# Side-chain swaps in a nanobody against a G3E family GTPase

The target was a G3E family GTPase from Gemmiger formicilis, possibly a single domain of it.

Target sequence: MFTSWGHETAHKYSHDELESILTTLDSGEYGAVLRAKGIVDGGDTWYEFDMVPGEHEIRTCGPDVTGKVCVIGSQLKEHEVEELFHA

Starting nanobody, numbered sequentially along the chain: QVQLVESGGGLVQAGDSLRLACAASGIPIDILPIGWFRQAPGKEREYIARISPDGSSTYYADSVKGRYTISRDNAKNTAYLQMNSLKPEDTANYYCAAAILELPLRATSDYDYWGQGTQVTVSS

In silico complex, binder last:
């Protein structure tokens, strides 16, 4: 059974921080993740990310009003995912 | 693996109605906003409608407002586009799409999963 966890966030993410978050999601530690996607404030630039099992991509992009993240998966540990993203 | 498959297209006369279906597999659509787009020959892909995951919010492009109705049946994992009072200018390939993020959802780049399309041809 798939569920989604989604959040708007004002947190500013570095590239290294996003890399670490996505690698952690891919480990299965917080549930079986099907997809993770977001557009977030990186401070000097904005990032968009896209993750599927076994691979992910982080790209620079134009700014938005607020950061948005979503994780879709089964048996998601949503509280831990929220803490992982500092949401 | 997530898949969207459109059906219900065909050749009809002006003034007729058609109901398109968008059947999803690999993910329950009750967690995804769904949109419909169309593309006439030689034209850009045109946003026409979208529906929120729970069905509480719907939006329509002016070109179809009042004639088209988007709906969803989450128990069947299917979204629908009811098209009434069809005109020759409605002739196009119709695509359903699903999004992960709650963006404005009016641009093709806002959507993450796409069907292969179903052709609707309206003769005068």
């Amino acid at each position: 059974m798939f569920t989604s966890w989604g959040h708007e966030t004002a947190h500013k993410y570095s590239h290294d921080e996003l890399e670490s978050i996505l690698t952690t999601l891919d480990s299965g530690e917080y549930g079986a993740v099907l997809r993770a996607k977001g557009i977030v404030d990186g401070g000097d630039t904005w990032y968009e990310f896209d993750m599927v099992p076994g691979e992910h991509e982080i790209r620079t992009c134009g700014p938005d009003v607020t950061g948005k993240v979503c994780v879709i998966g089964s048996q998601l540990k949503e509280h831990e995912v929220e803490e992982l993203f500092h949401a | 693996q997530v898949q969207l498959v459109e059906s219900g297209g065909g050749l009809v006369q002006a003034g007729d109605s058609l109901r398109l279906a968008c059947a999803a597999s690999g993910i329950p659509i009750d967690i995804l906003p769904i949109g419909w787009f169309r593309q006439a020959p030689g034209k850009e892909r045109e946003y026409i409608a979208r529906i929120s995951p729970d069905g509480s919010s719907t939006y329509y492009a002016d070109s179809v407002k009042g004639r088209y109705t988007i709906s969803r049946d989450n128990a069947k994992n299917t979204a629908y586009l009811q098209m009434n009072s069809l005109k020759p200018e409605d002739t196009a390939n119709y695509y359903c799409a699903a999004a992960i993020l709650e963006l404005p959802l009016r641009a093709t780049s806002d959507y993450d999963y796409w069907g292969q399309g179903t052709q609707v041809t309206v003769s005068s």

All structures and binding outcomes here are predictions, with no measured affinities behind them.

## 1. Ile100 to Met

Swapping Ile100 to Met in CDR3 was predicted to strengthen binding. The starting nanobody had no reliable docking mode, whereas Met100 settled against the target's strand residues Arg35, Ala36, Lys37, Cys70 and Ile72. A flexible, unbranched side chain probably spreads over this surface better than isoleucine. This mutant became the parent.

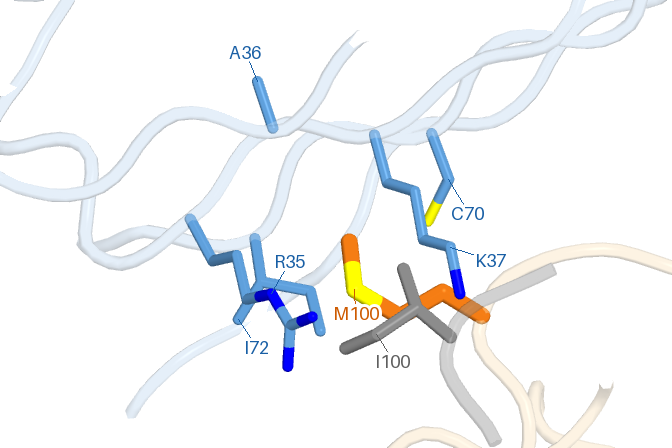
Ile100 to Met beside Arg35, Ala36, Lys37, Cys70 and Ile72, with the old side chain gray, the new one orange and target residues blue. These views use one predicted model apiece and draw its polar contacts as dashes; the description keeps to bonds found in a majority of the models.

## 2. Glu102 to Tyr and Asp112 to Ser

Together, Glu102 to Tyr and Asp112 to Ser were strongly disfavored by the calculation. In the parent's CDR3, Glu102 only grazed the target's Lys68, but Asp112 formed salt bridges with Arg35 and Lys37. The mutant had no dependable pose. Losing the charge pairing is the likelier cause, though neither swap was tested alone.

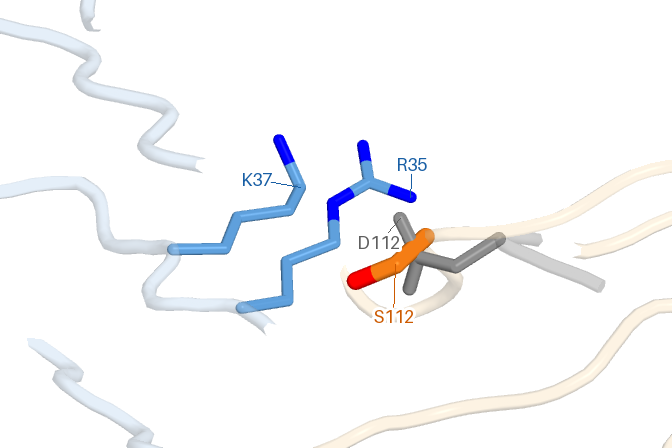
Asp112 to Ser, with the target's Arg35 and Lys37.

## 3. Ser109 to Arg

Predicted affinity was lower with Ser109 to Arg. This CDR3 serine had no persistent contact with the target, yet the mutant could not be placed reliably. The contacts do not explain the result.

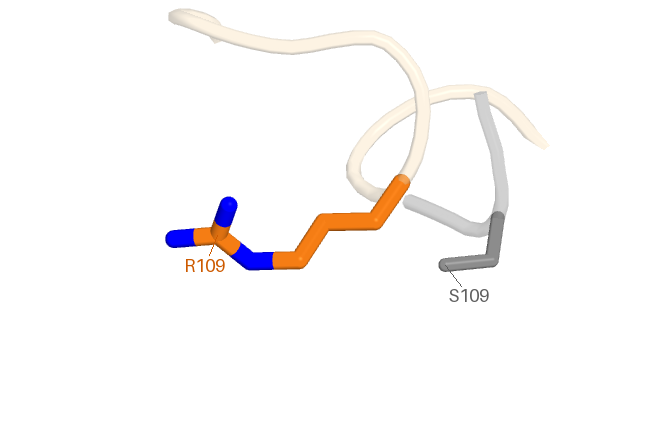
Ser109 to Arg, with no target residue near enough to be drawn.

## 4. Pro28 to Lys

The CDR1 swap Pro28 to Lys was computed to be favorable. Proline had rested against the target's Met1; lysine kept that contact and added a main-chain hydrogen bond with Phe2. Proline lacks an amide hydrogen and restricts the backbone, so its removal may have mattered more than the new charge. Lys28 was carried forward.

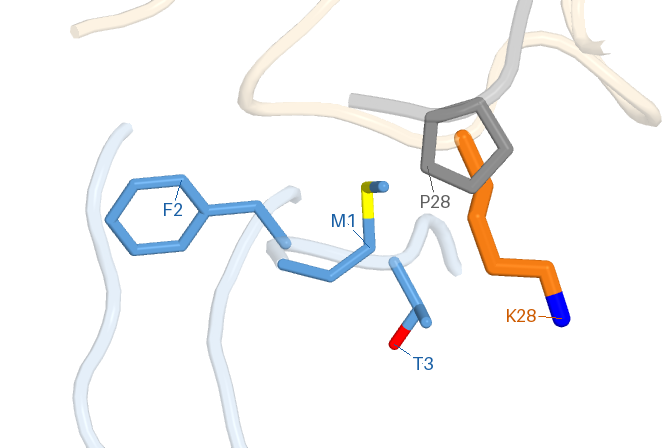
Pro28 to Lys, with the target's Met1, Phe2 and Thr3.

## 5. Tyr113 to Asp

With Tyr113 to Asp, the nanobody was predicted to bind much worse. The CDR3 tyrosine had lain against the target's Ile72, and without it no convincing complex emerged. A short carboxylate is presumably a poor substitute for a ring covering a hydrophobic side chain.

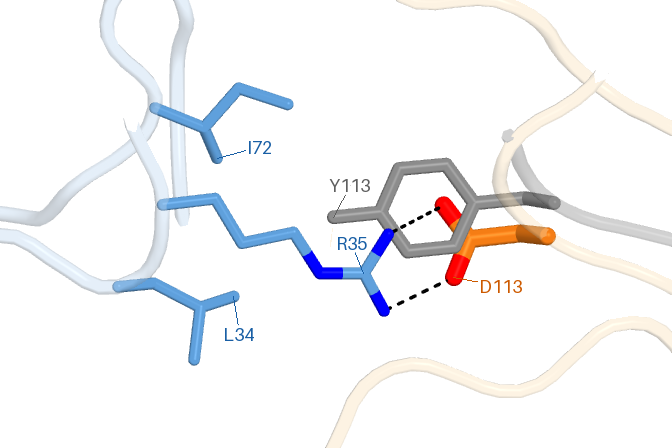
Tyr113 to Asp, with the target's Leu34, Arg35 and Ile72.

## 6. Ile27 to Thr

Changing Ile27 to Thr was predicted to weaken binding sharply. From CDR1, isoleucine had contacted the target's Phe2 and Ile72, while the mutant's placement was uncertain. Threonine keeps the branching but is smaller and polar, which probably suits these nonpolar neighbors badly.

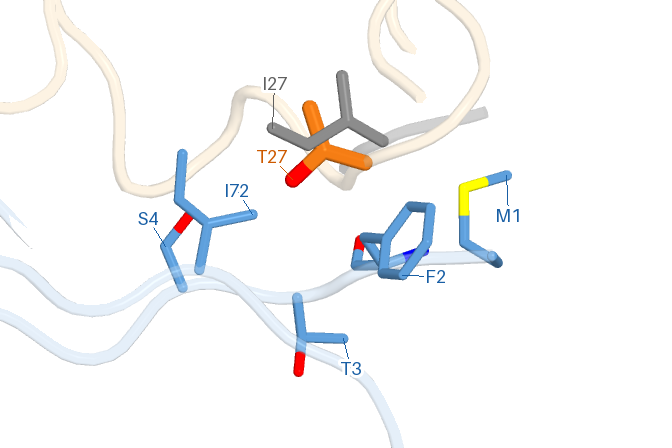
Ile27 to Thr overlaid on the parent's pose, with the target's Met1, Phe2, Thr3, Ser4 and Ile72.

## 7. Leu101 to Ala

The calculation heavily disfavored Leu101 to Ala. In CDR3, leucine had nestled among the target's Lys37, Gly38, Ile39, Lys68 and Val69, bridging neighboring strands. The mutant lost its defined pose, suggesting that a methyl group leaves too much of this site empty.

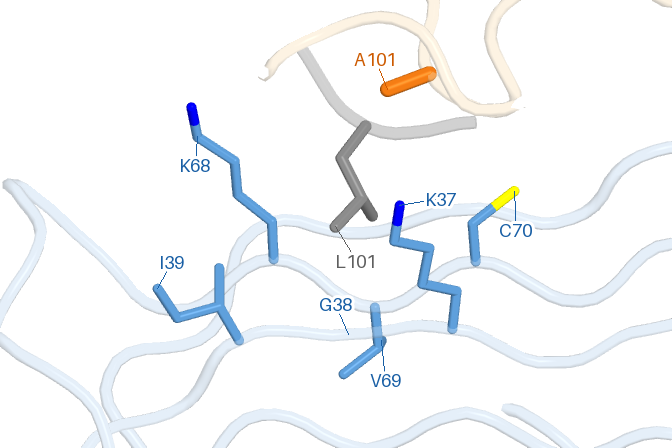
Leu101 to Ala, with the target's Lys37 to Ile39 and Lys68 to Cys70.

## 8. Leu101 to Tyr

Predicted affinity was far lower for Leu101 to Tyr. Tyrosine still reached the target's Lys37, Gly38, Ile39 and Lys68, but lost leucine's contact with Val69. The site seems to select for shape as well as size, and a flat ring may not seat as deeply.

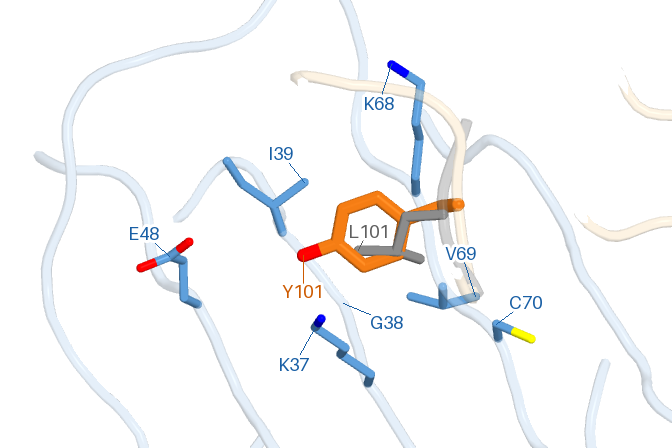
Leu101 to Tyr, with the target's Lys37 to Ile39, Glu48 and Lys68 to Cys70.

## 9. Ile27 to Val and Leu101 to Thr

Combining Ile27 to Val with Leu101 to Thr was computed to be very unfavorable. Both swaps shortened hydrophobic contact residues, one facing the target's Phe2 and Ile72, the other the site around Ile39 and Val69. No trustworthy pose remained, and either swap could have been responsible.

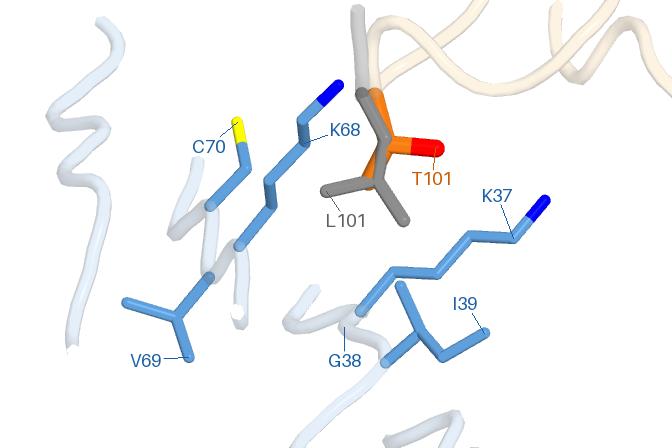
Leu101 to Thr, with the target's Lys37 to Ile39 and Lys68 to Cys70.

## 10. Gly26 to Ser and Ile31 to His

A mutant carrying Gly26 to Ser and Ile31 to His in CDR1 was predicted to bind better. Ser26 retained glycine's main-chain hydrogen bond with the target's Phe2. Ile31 had leaned on Ser4 and Trp5, whereas His31 hydrogen-bonded to the Ser4 backbone. That bond may have helped, but so might a less flexible backbone at position 26. Both swaps passed into the parent.

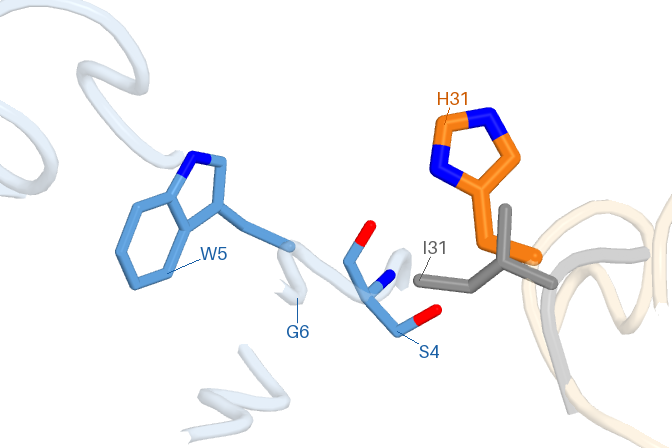
Ile31 to His, with the target's Ser4, Trp5 and Gly6.

## 11. Tyr113 to Ile

Tyr113 to Ile was predicted to weaken binding greatly. Tyrosine's contact with the target's Ile72 gave way to an ill-defined complex. Since both isoleucine and aspartate fared badly, hydrophobicity alone seems insufficient, and the ring's reach or flat face probably matters.

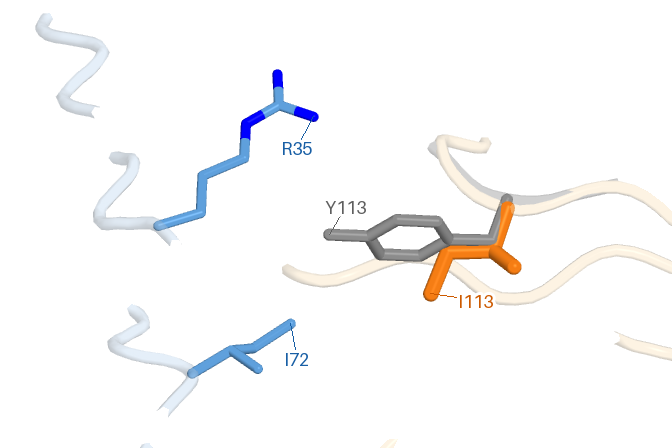
Tyr113 to Ile overlaid on the parent's pose, with the target's Arg35 and Ile72.

## 12. Leu101 to Ser

For Leu101 to Ser, predicted affinity fell steeply. Leucine had filled the site around the target's Ile39 and Val69, and the serine mutant did not dock reliably. Like alanine, serine is probably too small, and its hydroxyl offers little to those side chains.

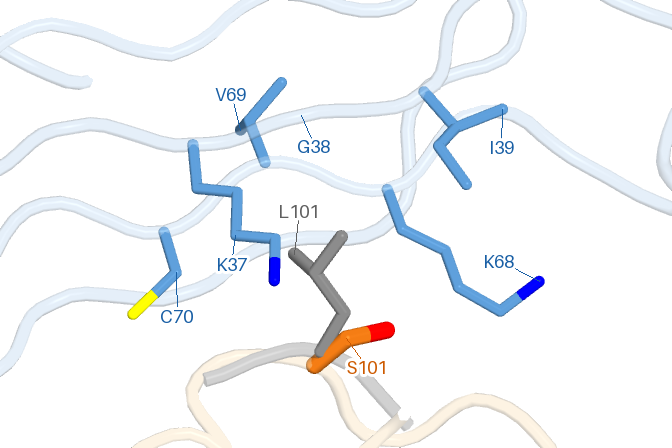
Leu101 to Ser overlaid on the parent's pose, with the target's Lys37 to Ile39 and Lys68 to Cys70.

## 13. Lys28 to Trp and Leu32 to Pro

The CDR1 pair Lys28 to Trp and Leu32 to Pro was strongly disfavored by the calculation. Lys28 had contacted the target's Met1 and bonded to the Phe2 backbone, while Leu32 merely brushed Ser4. The mutant had no settled pose. Tryptophan's bulk or proline's backbone constraint could have distorted the loop, but their effects cannot be separated.

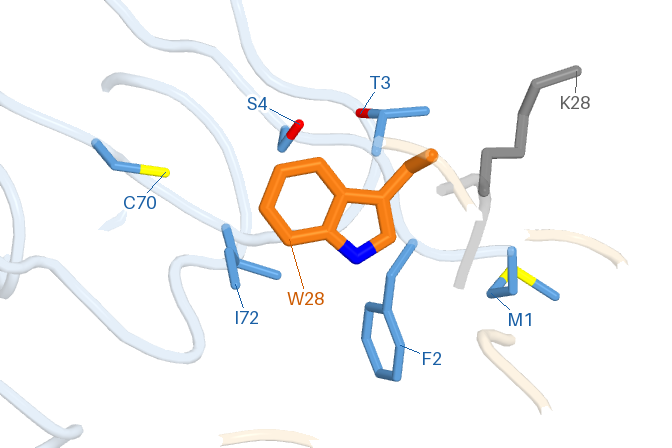
Lys28 to Trp, with the target's Met1 to Ser4, Cys70 and Ile72.

## 14. Glu102 to Asn

Predicted affinity was higher after swapping Glu102 to Asn. In the current parent, this CDR3 glutamate lay near the target's Glu8, placing like charges together. Neutral asparagine made only a glancing contact with Lys68, so the gain probably came from relieving repulsion. Asn102 was kept.

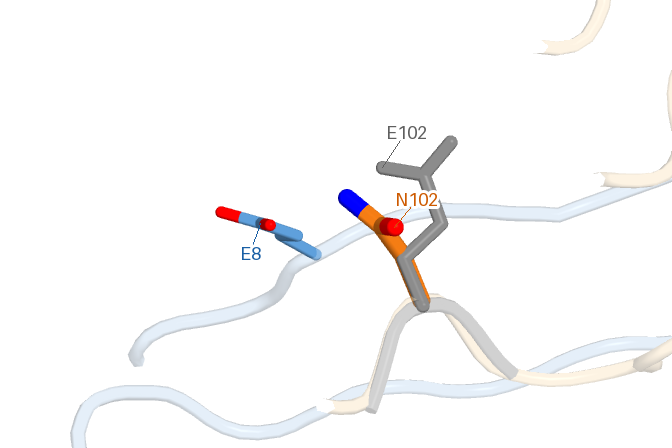
Glu102 to Asn, with the target's Glu8.

## 15. Asn102 to Ser and Tyr113 to Arg

With Asn102 to Ser and Tyr113 to Arg, the nanobody was predicted to bind far worse. Asn102 had only skimmed the target's Lys68, whereas Tyr113 had covered Ile72, and the mutant yielded no credible pose. The earlier swaps at 113 make the lost ring the main suspect, though this pair did not isolate it.

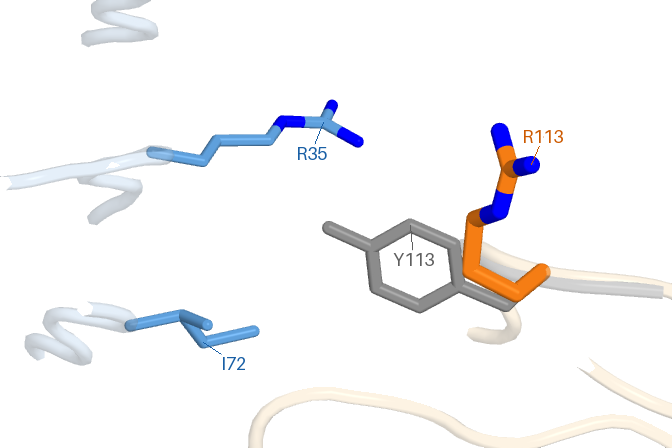
Tyr113 to Arg overlaid on the parent's pose, with the target's Arg35 and Ile72.

## 16. Ile27 to Tyr

Swapping Ile27 to Tyr was computed to be highly unfavorable. Tyrosine kept the contact with the target's Phe2 but lost Ile72, and a new contact between the nanobody's Leu103 and the target's Lys68 did not compensate. Taken with threonine, this suggests that the position needs a nonpolar side chain of about isoleucine's size.

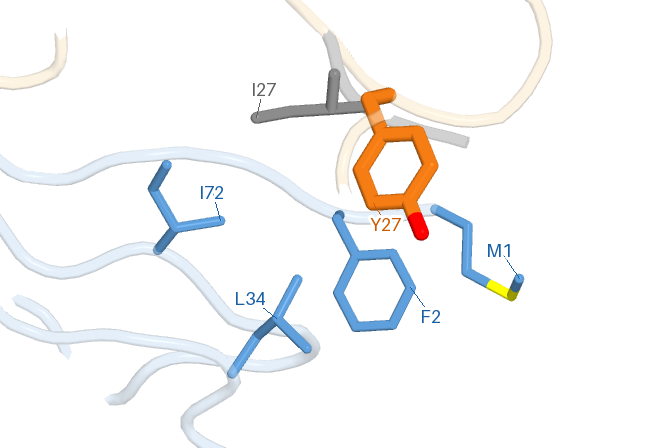
Ile27 to Tyr, with the target's Met1, Phe2, Leu34 and Ile72.

## 17. Leu32 to Asn and Met100 to Asp

Leu32 to Asn together with Met100 to Asp was predicted to weaken binding severely. Leu32 had made little contact beyond grazing the target's Ser4, while Met100 had spanned Arg35 to Lys37, Cys70 and Ile72. The mutant's pose was unresolved. Aspartate probably cannot replace that packing, even near basic residues, but the swap at 32 may also have contributed.

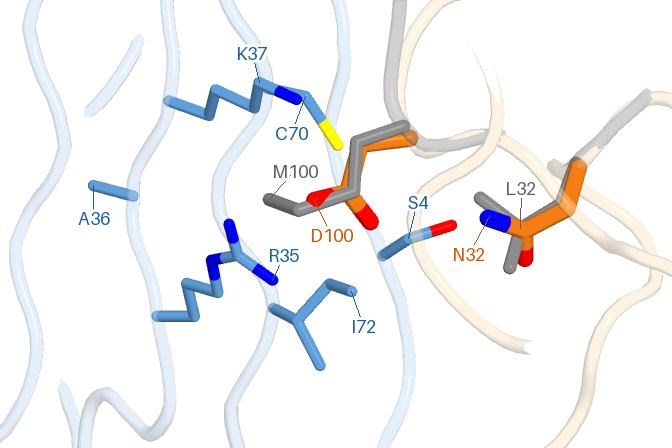
Met100 to Asp and Leu32 to Asn overlaid on the parent's pose, with the target's Ser4, Arg35 to Lys37, Cys70 and Ile72.

## What the predictions favor for this target

The best design was mutant 14, carrying Ser26, Lys28, His31, Met100 and Asn102. It had a confidently modelled interface and was predicted to bind far better than the starting nanobody.

Final sequence: QVQLVESGGGLVQAGDSLRLACAASSIKIDHLPIGWFRQAPGKEREYIARISPDGSSTYYADSVKGRYTISRDNAKNTAYLQMNSLKPEDTANYYCAAAMLNLPLRATSDYDYWGQGTQVTVSS

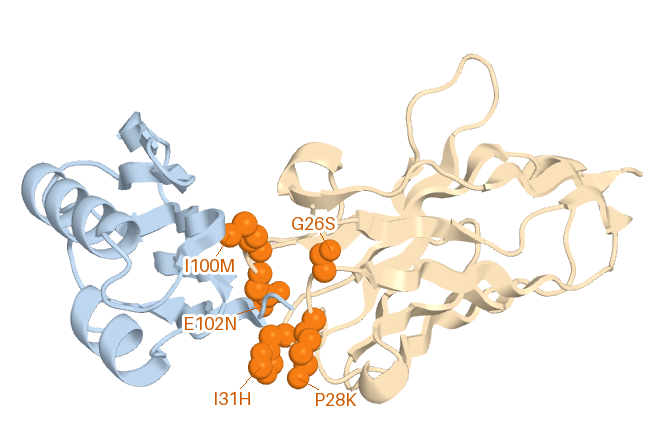
The final complex, with the target pale blue, the nanobody pale orange and side chains that differ from the start as orange spheres.

The predictions favor well-fitted hydrophobic side chains on the target's strands. That means flexible methionine at nanobody position 100 across Arg35 to Lys37, Cys70 and Ile72, and leucine at 101 beside Ile39 and Val69. The target's Ile72 is also covered by the nanobody's Ile27, which contacts Phe2 as well, and by the ring of Tyr113.

Around this core, the models favor hydrogen bonds to the target's N-terminal backbone, from positions 26 and 28 to Phe2 and from His31 to Ser4. They also support an acidic residue at 112 facing the target's Arg35 and Lys37, although the swaps at 31 and 112 were only tested in pairs.

The calculations argue against proline at 28, arginine at 109 and a negative charge at 102 near the target's Glu8. The largest predicted losses from single swaps came from shrinking Ile27 or Leu101, enlarging either to tyrosine, or removing the ring of Tyr113.